# Reading a nanobody interface with acyl-CoA-binding protein

The target is a bacterial acyl-CoA-binding protein: MADLKAAFAQAQIDVKTITKRPSNDDFLALYSLFKQANDGDVKGSRPGMLDMIGRAKYDAWAKLKGTSADKAQQQYIDKVASLLKTHK

The starting binder is a nanobody (VHH): EVQLVESGGGLVQPGGSLTLSCAASGFPVSTYILAWYRQAPGKKRELVAYITLSGITDYMKSVKGRFTISRDNAKNSVYLQMNSLRAEDTAVYYCAALSVLTGRRYWGQGTLVTVSS

Co-folded model of the target and the binder:
Amino acid sequence: MADLKAAFAQAQIDVKTITKRPSNDDFLALYSLFKQANDGDVKGSRPGMLDMIGRAKYDAWAKLKGTSADKAQQQYIDKVASLLKTHK
Amino acid sequence: EVQLVESGGGLVQPGGSLTLSCAASGFPVSTYILAWYRQAPGKKRELVAYITLSGITDYMKSVKGRFTISRDNAKNSVYLQMNSLRAEDTAVYYCAALSVLTGRRYWGQGTLVTVSS
């Protein structure tokens, strides 16, 4: 069987090969899955009102609370595979 | 082409209400952070309220409890309901869209709200 950590690391490399800019939704999905896989459940204070992008990132990560590292890694891998089919 | 068109501004008495509308084209409003800003004469443009892609809202302290931002994805529009208006709310109000990916902010042309007796 393939090492899940190795596949996750490869997906992080592969996502950099997309030629079309991902949507804001796709960006937040990848960001949040990456944070959940590496850092676990959301940590730190929610950014202040003036940091609207930081808040959006924080909130996307927070929605994944309770997702295991393995599940987050697999979902990230799957998302990258999907984007490579539509954004090459 | 990204476009934002505000409407609904006008003259209103203190204590009155007004609904601002912002019709968007060239992008789905559901995929951007949508915000209302305002600029009073001689002052810097300031953030009033925003709504995120997921529907989470926030407001500047002076308008909290009086103003409500909302989004209608089917009409590709964002709204600002303004209640209990005060003279200090007089400003040109701008609709804005902010891309999380690029940080780029797009602006409408503005709609004037005057609160005066």

The site on the target spans helices and loops. One stretch, from R21 to L28, mixes polar N24 and D25 with hydrophobic F27 and L28. Another, from R46 to K63, sets greasy M49, L50, M52 and I53 among charged residues such as R55 and D59.

Numbering runs sequentially along each chain, with no antibody scheme, and every substitution is in the binder. All structures and binding outcomes here are computed, not measured.

## Candidate 1: S54L

S54, in the binder's CDR2 loop, only grazes target K63. Would switching to S54L improve on the starting design?

Result: Yes, a predicted improvement.

Leucine rests against target D59 and K63, and binder I33 picks up target I53. Charged side chains have carbon stems, which probably give leucine a surface to cover. S54L is carried forward.

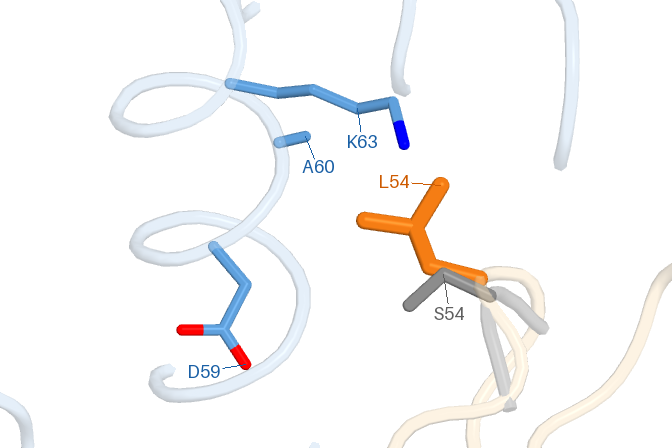
S54L beside target D59, A60 and K63, with the old side chain gray, the new one orange and target residues blue. Only one of the repeated predictions is pictured each time, with dashes for its possible hydrogen bonds; a bond that most other predictions lack is treated as absent in the text.

## Candidate 2: T31S + L98V

In CDR1, T31 makes a backbone hydrogen bond with target N24 and leans on D25. In CDR3, L98 sits against target M52 and I53. Does this pair damage the interface?

Result: No, it is predicted to benefit binding.

S31 keeps the backbone bond and hydrogen-bonds to target D25, while V98 keeps leucine's partners. Binder D58 gains a salt bridge to target R46, and binder Y50 moves its hydrogen bond from target R55 to the M49 backbone. The smaller side chains may seat better, though neither can be credited alone. Both are kept.

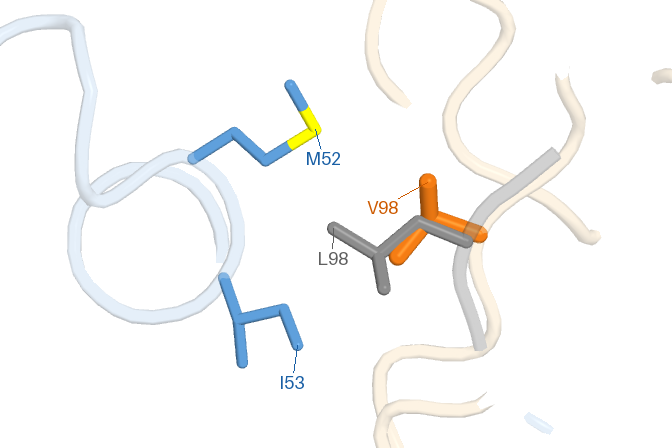
L98V with target M52 and I53.

## Candidate 3: I33T + A35S + L54D

I33 contacts target M52 and I53, A35 skims M52, and L54 lies against target D59, A60 and K63. Is this trio an upgrade?

Result: No, a large predicted downgrade.

No reliable bound arrangement emerges, so the new contacts are unknown. Each substitution makes a nonpolar side chain polar, and D54 might also repel target D59, but their effects cannot be separated.

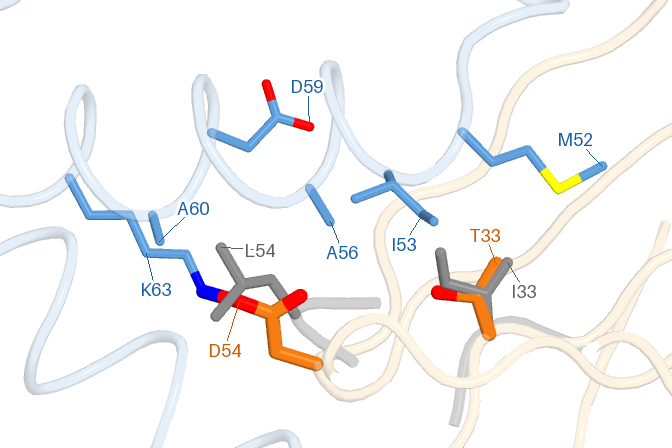
L54D and I33T with target M52, I53, A56, D59, A60 and K63.

## Candidate 4: V100Y

V100 in CDR3 nestles against target N24 and L28. Which binds more strongly, V100Y or the best design so far?

Result: The best design so far, by a wide predicted margin.

The variant cannot be placed on the target with confidence. Tyrosine's ring may simply be too large for the space valine occupies.

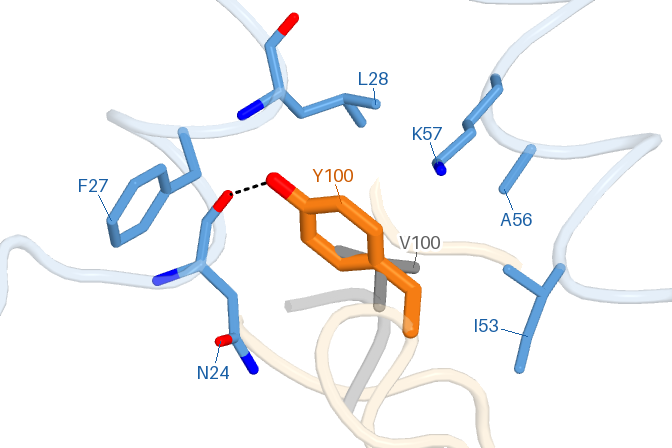
V100Y with target N24, F27, L28, I53, A56 and K57.

## Candidate 5: L53P + L101V

Binder L53 in CDR2 covers target N24, D25 and L28. L101 in CDR3 meets target R21, P22 and F27, with a backbone hydrogen bond to N24. What is the expected effect of replacing both?

Result: Binding is expected to diminish sharply.

P53 makes no lasting contact. V101 keeps the backbone bond but no longer reaches target P22, and binder L54 and V98 also lose packing. Lost hydrophobic coverage is a plausible cause, and proline may distort CDR2 as well.

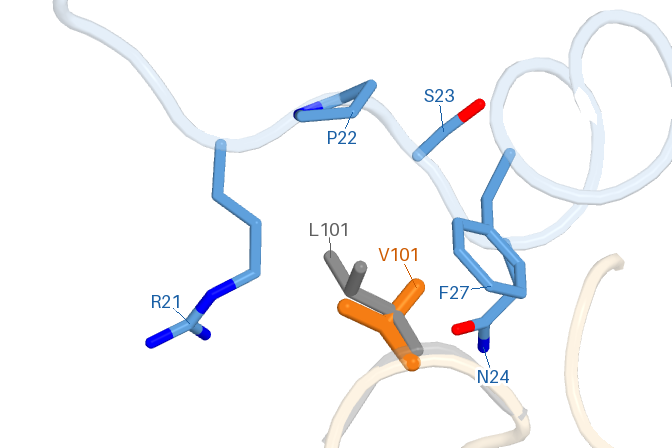
L101V with target R21, P22, S23, N24 and F27.

## Candidate 6: S99N

S99 in CDR3 hydrogen-bonds to target N24. Would swapping in S99N improve the binder?

Result: No, a major predicted setback.

Asparagine only brushes target N24 and I53. The serine's bond disappears, and binder L101 loses both its backbone bond to target N24 and its contact with P22. A small hydroxyl side chain seems to hold this part of the loop in register.

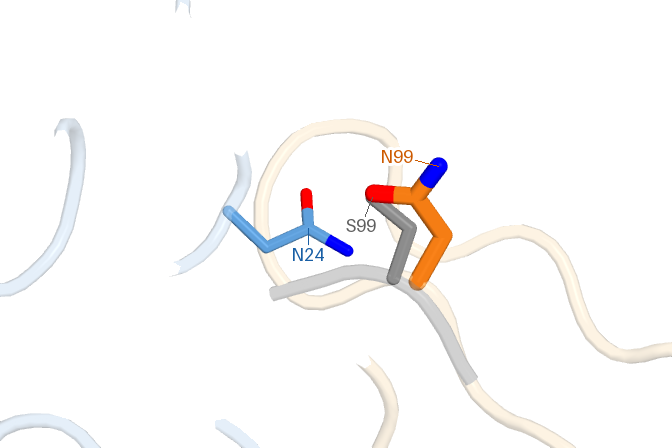
S99N with target N24.

## Candidate 7: Y50K

Binder Y50 in CDR2 lies on target M49 and M52 and hydrogen-bonds to the M49 backbone. Does Y50K harm the interface?

Result: No, predicted binding holds about level.

Lysine still touches both methionines, perhaps because its long carbon chain can stand in for the ring. However, its positive charge sits near target R55, and binder D58 loses its salt bridge to target R46. The contacts do not explain why this costs so little. Tyrosine stays.

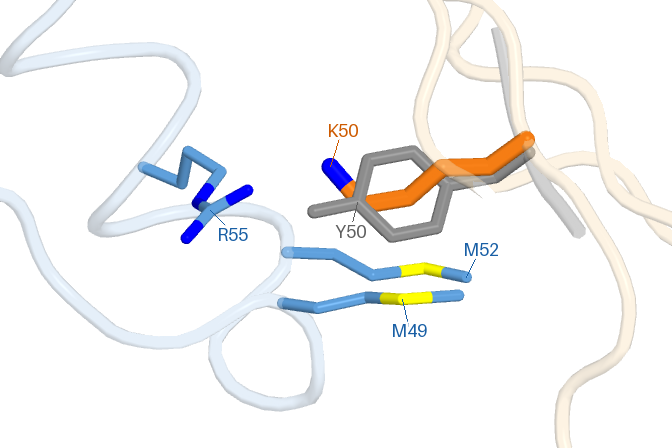
Y50K with target M49, M52 and R55.

## Candidate 8: S30Y + Y32L

These CDR1 residues sit at the rim, S30 just reaching target D25 and Y32 just reaching target N24. Is the pair an upgrade?

Result: No, a predicted downgrade.

The replacements remain peripheral, but binder S31, between them, loses its hydrogen bonds to target N24 and D25. The damage may therefore come indirectly, through the shape of the loop.

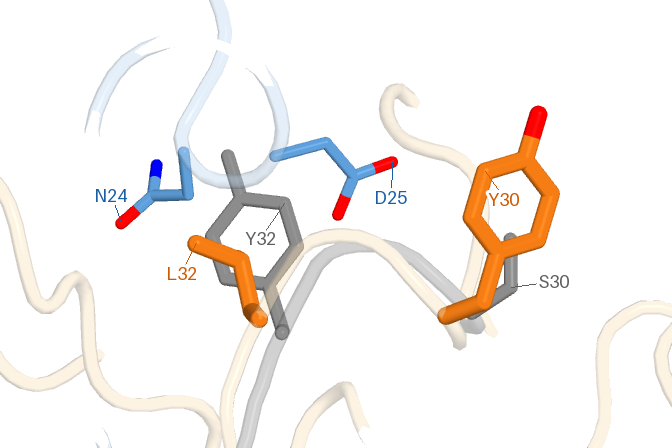
S30Y and Y32L with target N24 and D25.

## Candidate 9: T102V

T102 in CDR3 rests on target R21. How does T102V rank against the best design so far?

Result: The best design so far is predicted to bind more strongly.

Valine still meets target R21, while contacts shift around binder Y50 and V100. Threonine and valine are nearly the same shape, so the hydroxyl may suit this polar spot better than a methyl, although no bond from it to the target is apparent.

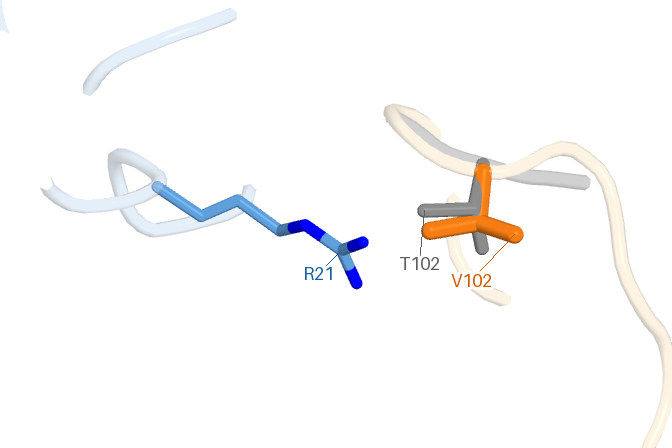
T102V with target R21.

## Candidate 10: Y32W + Y50W + L54E

Y32 grazes target N24, Y50 engages target M49 and M52, and L54 covers target D59, A60 and K63. What should these substitutions do to binding?

Result: They are expected to weaken it greatly.

W32 stays marginal, W50 keeps tyrosine's contacts and adds target R55, and E54 trades leucine's packing for a salt bridge to target K63. That trade may be costly with acidic target D59 nearby, but either tryptophan could also contribute.

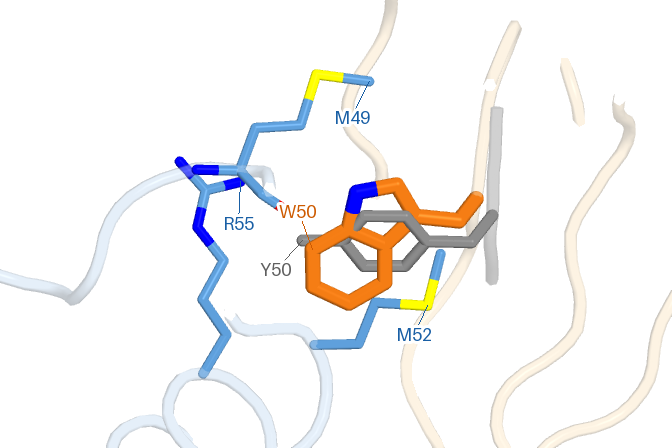
Y50W with target M49, M52 and R55.

## Candidate 11: V98F

V98 sits against target M52 and I53. Would moving to V98F give a better binder?

Result: No, the prediction is a severe setback.

Phenylalanine keeps target M52 but loses I53, and binder D58 loses its salt bridge to target R46. Both valine and leucine reach M52 and I53 together, which suggests that the rigid ring fits this patch poorly.

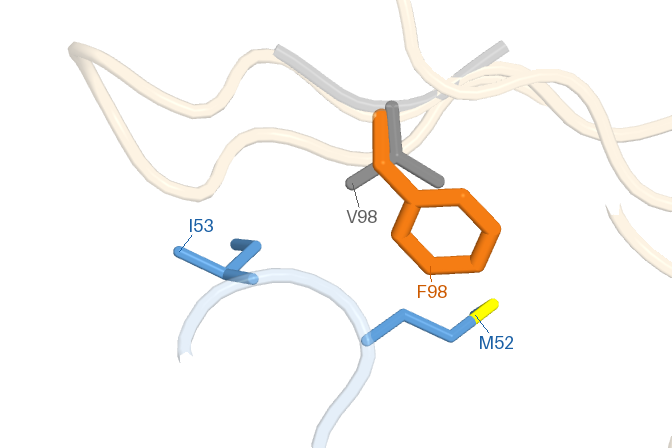
V98F with target M52 and I53.

## Candidate 12: G103A

G103 in CDR3 makes only glancing contact with target I53. Does G103A hurt the interface?

Result: No, binding is expected to hold.

Alanine's contact is just as faint. There seems to be room for a methyl group but little for it to do, so the substitution is not adopted.

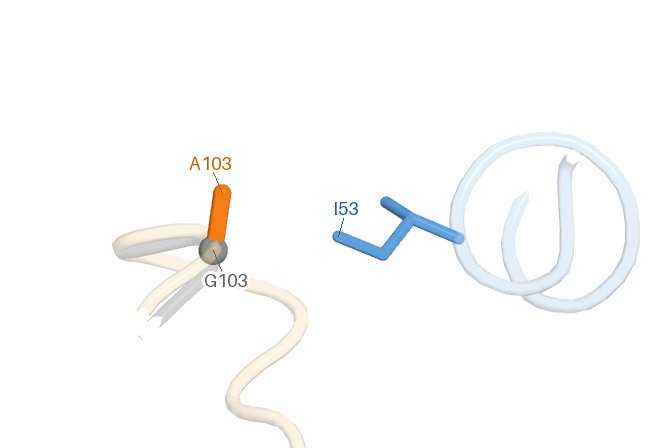
G103A with target I53.

## Candidate 13: Y32N + Y59K + S99N

Y32 skims target N24, binder Y59 in CDR2 skims target M49, and S99 hydrogen-bonds to target N24. Is this combination an upgrade?

Result: No, a steep computed downgrade.

N32 gains a hydrogen bond to target N24, while K59 stays peripheral. As with S99N alone, binder positions 99 and 101 lose their bonds to N24. That substitution probably accounts for much of the drop, and the new bond does not rescue it.

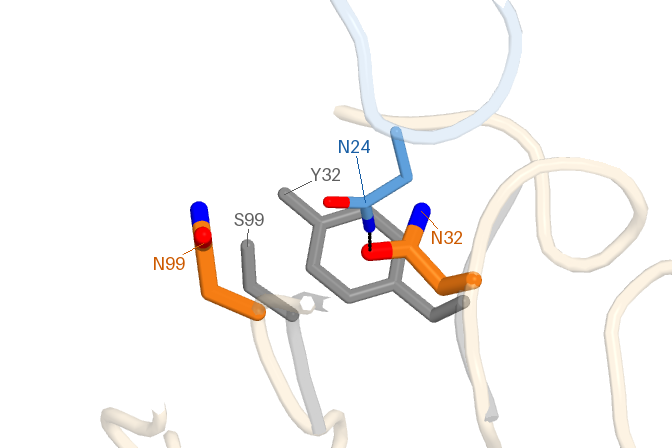
S99N and Y32N with target N24.

## Candidate 14: S30F

S30 hardly reaches target D25. Which is the stronger binder, S30F or the best design so far?

Result: Neither; their predicted binding looks equivalent.

Phenylalanine also stays at the rim, and serine is retained. Tolerance of a ring here hints that Y32L is the problem in candidate 8, though it is not tested alone.

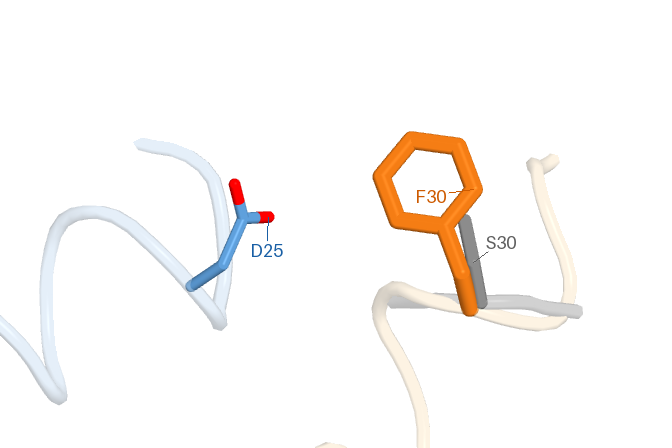
S30F with target D25.

## Candidate 15: L34M + Y59R + G103E

L34 in CDR1 has no persistent target contact, while binder Y59 and G103 lightly touch target M49 and I53, respectively. What effect should we expect from changing all three?

Result: Binding is expected to improve.

M34 and R59 remain largely uninvolved, but E103 now lies against target I53. Binder V100 gains target F27, although binder L54 loses target A60 and binder D58 loses its bridge to target R46. Glutamate's longer reach may help, but no candidate isolates it. All three substitutions are carried forward.

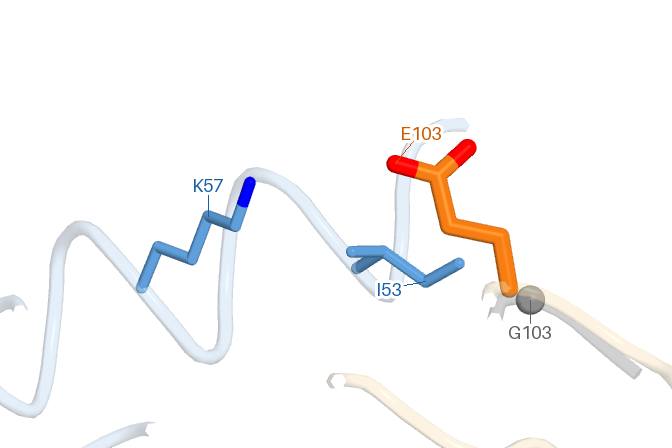
G103E with target I53 and K57.

## Candidate 16: S31R

S31 hydrogen-bonds to target D25 and makes a backbone bond with N24. Would trading the best design so far for S31R be an improvement?

Result: No, a predicted setback.

Arginine keeps the backbone bond and forms a salt bridge with target D25, while binder V100 loses packing against target N24. Pinning down a long, flexible side chain may cost more than the charge pair returns.

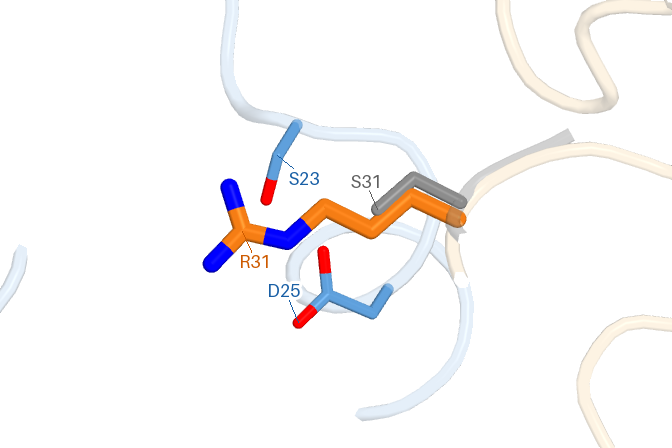
S31R with target S23 and D25.

## Candidate 17: S30G + D58Y + S99I

S30 brushes target D25, D58 in CDR2 touches target M49 and forms a salt bridge with R55, and S99 bonds to target N24. Does this set damage the interface?

Result: Yes, predicted binding suffers badly.

G30 stays marginal, Y58 replaces the salt bridge with hydrogen bonds to target R46 and R55, and I99 rests on target R21. Isoleucine cannot make serine's side-chain bond, a plausible cause given S99N, though the other substitutions may share the blame.

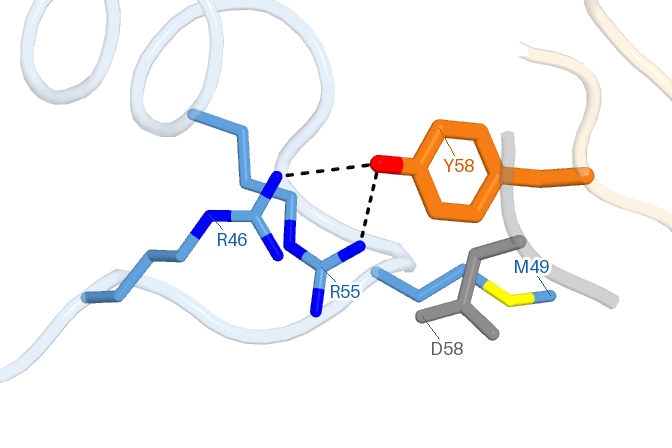
D58Y with target R46, M49 and R55.

## Candidate 18: V100H + T102E

V100 fits among target N24, F27, L28 and I53, with a backbone bond to N24. T102 leans on target R21. Is this pair an upgrade?

Result: No, a large downgrade is predicted.

The modelled complex is too uncertain to show contacts, including any pairing of E102 with target R21. Histidine may crowd position 100, as suspected for tyrosine, but T102E could matter too.

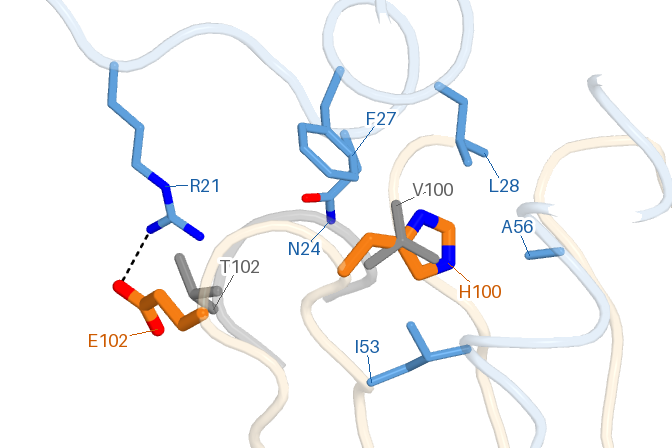
V100H and T102E with target R21, N24, F27, L28, I53 and A56.

## The final design and what the target wants

The best design overall is candidate 15: EVQLVESGGGLVQPGGSLTLSCAASGFPVSSYIMAWYRQAPGKKRELVAYITLLGITDRMKSVKGRFTISRDNAKNSVYLQMNSLRAEDTAVYYCAAVSVLTERRYWGQGTLVTVSS

It carries T31S + L34M + S54L + Y59R + L98V + G103E. It is predicted to bind far better than the start, and its interface is modelled with confidence.

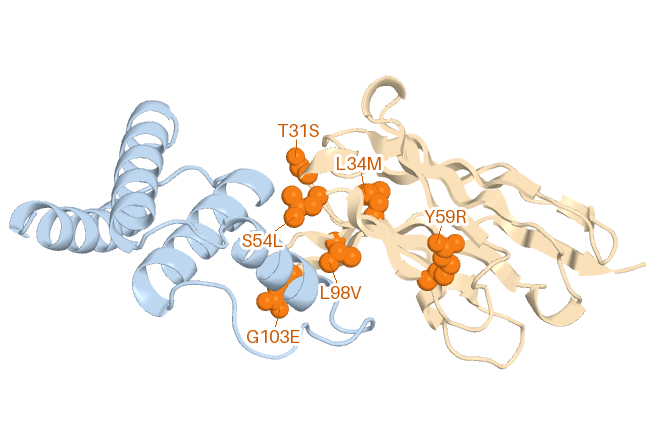
The final complex, with the target pale blue, the binder pale orange and side chains that differ from the start as orange spheres.

The predictions favor a binder that surrounds target N24 with hydrogen bonds, through serine at 99 and backbone bonds involving positions 31, 100 and 101. Around these, binder S31 bonds to target D25, binder L53, V100 and L101 cover the surface around target F27 and L28, and binder T102 meets target R21.

On the other stretch, they favor aliphatic side chains at binder 33 and 98 against target M52 and I53, and leucine at 54 against target D59 and K63. Binder L47, Y50 and M60 cover target M49, and binder D58 pairs with target R55. There is some freedom in the binder: position 50 accepts lysine, 30 accepts phenylalanine, and 103 accepts alanine or, in combination, glutamate.

The predictions argue against rings at binder 98 or 100, larger replacements for serine 99, arginine at 31 and valine at 102. Acidic residues at 54 and proline at 53 are also suspect, though seen only in combinations. A new salt bridge is no guarantee of stronger predicted binding here, where compact side chains that preserve the bonds to target N24 are the safer choice.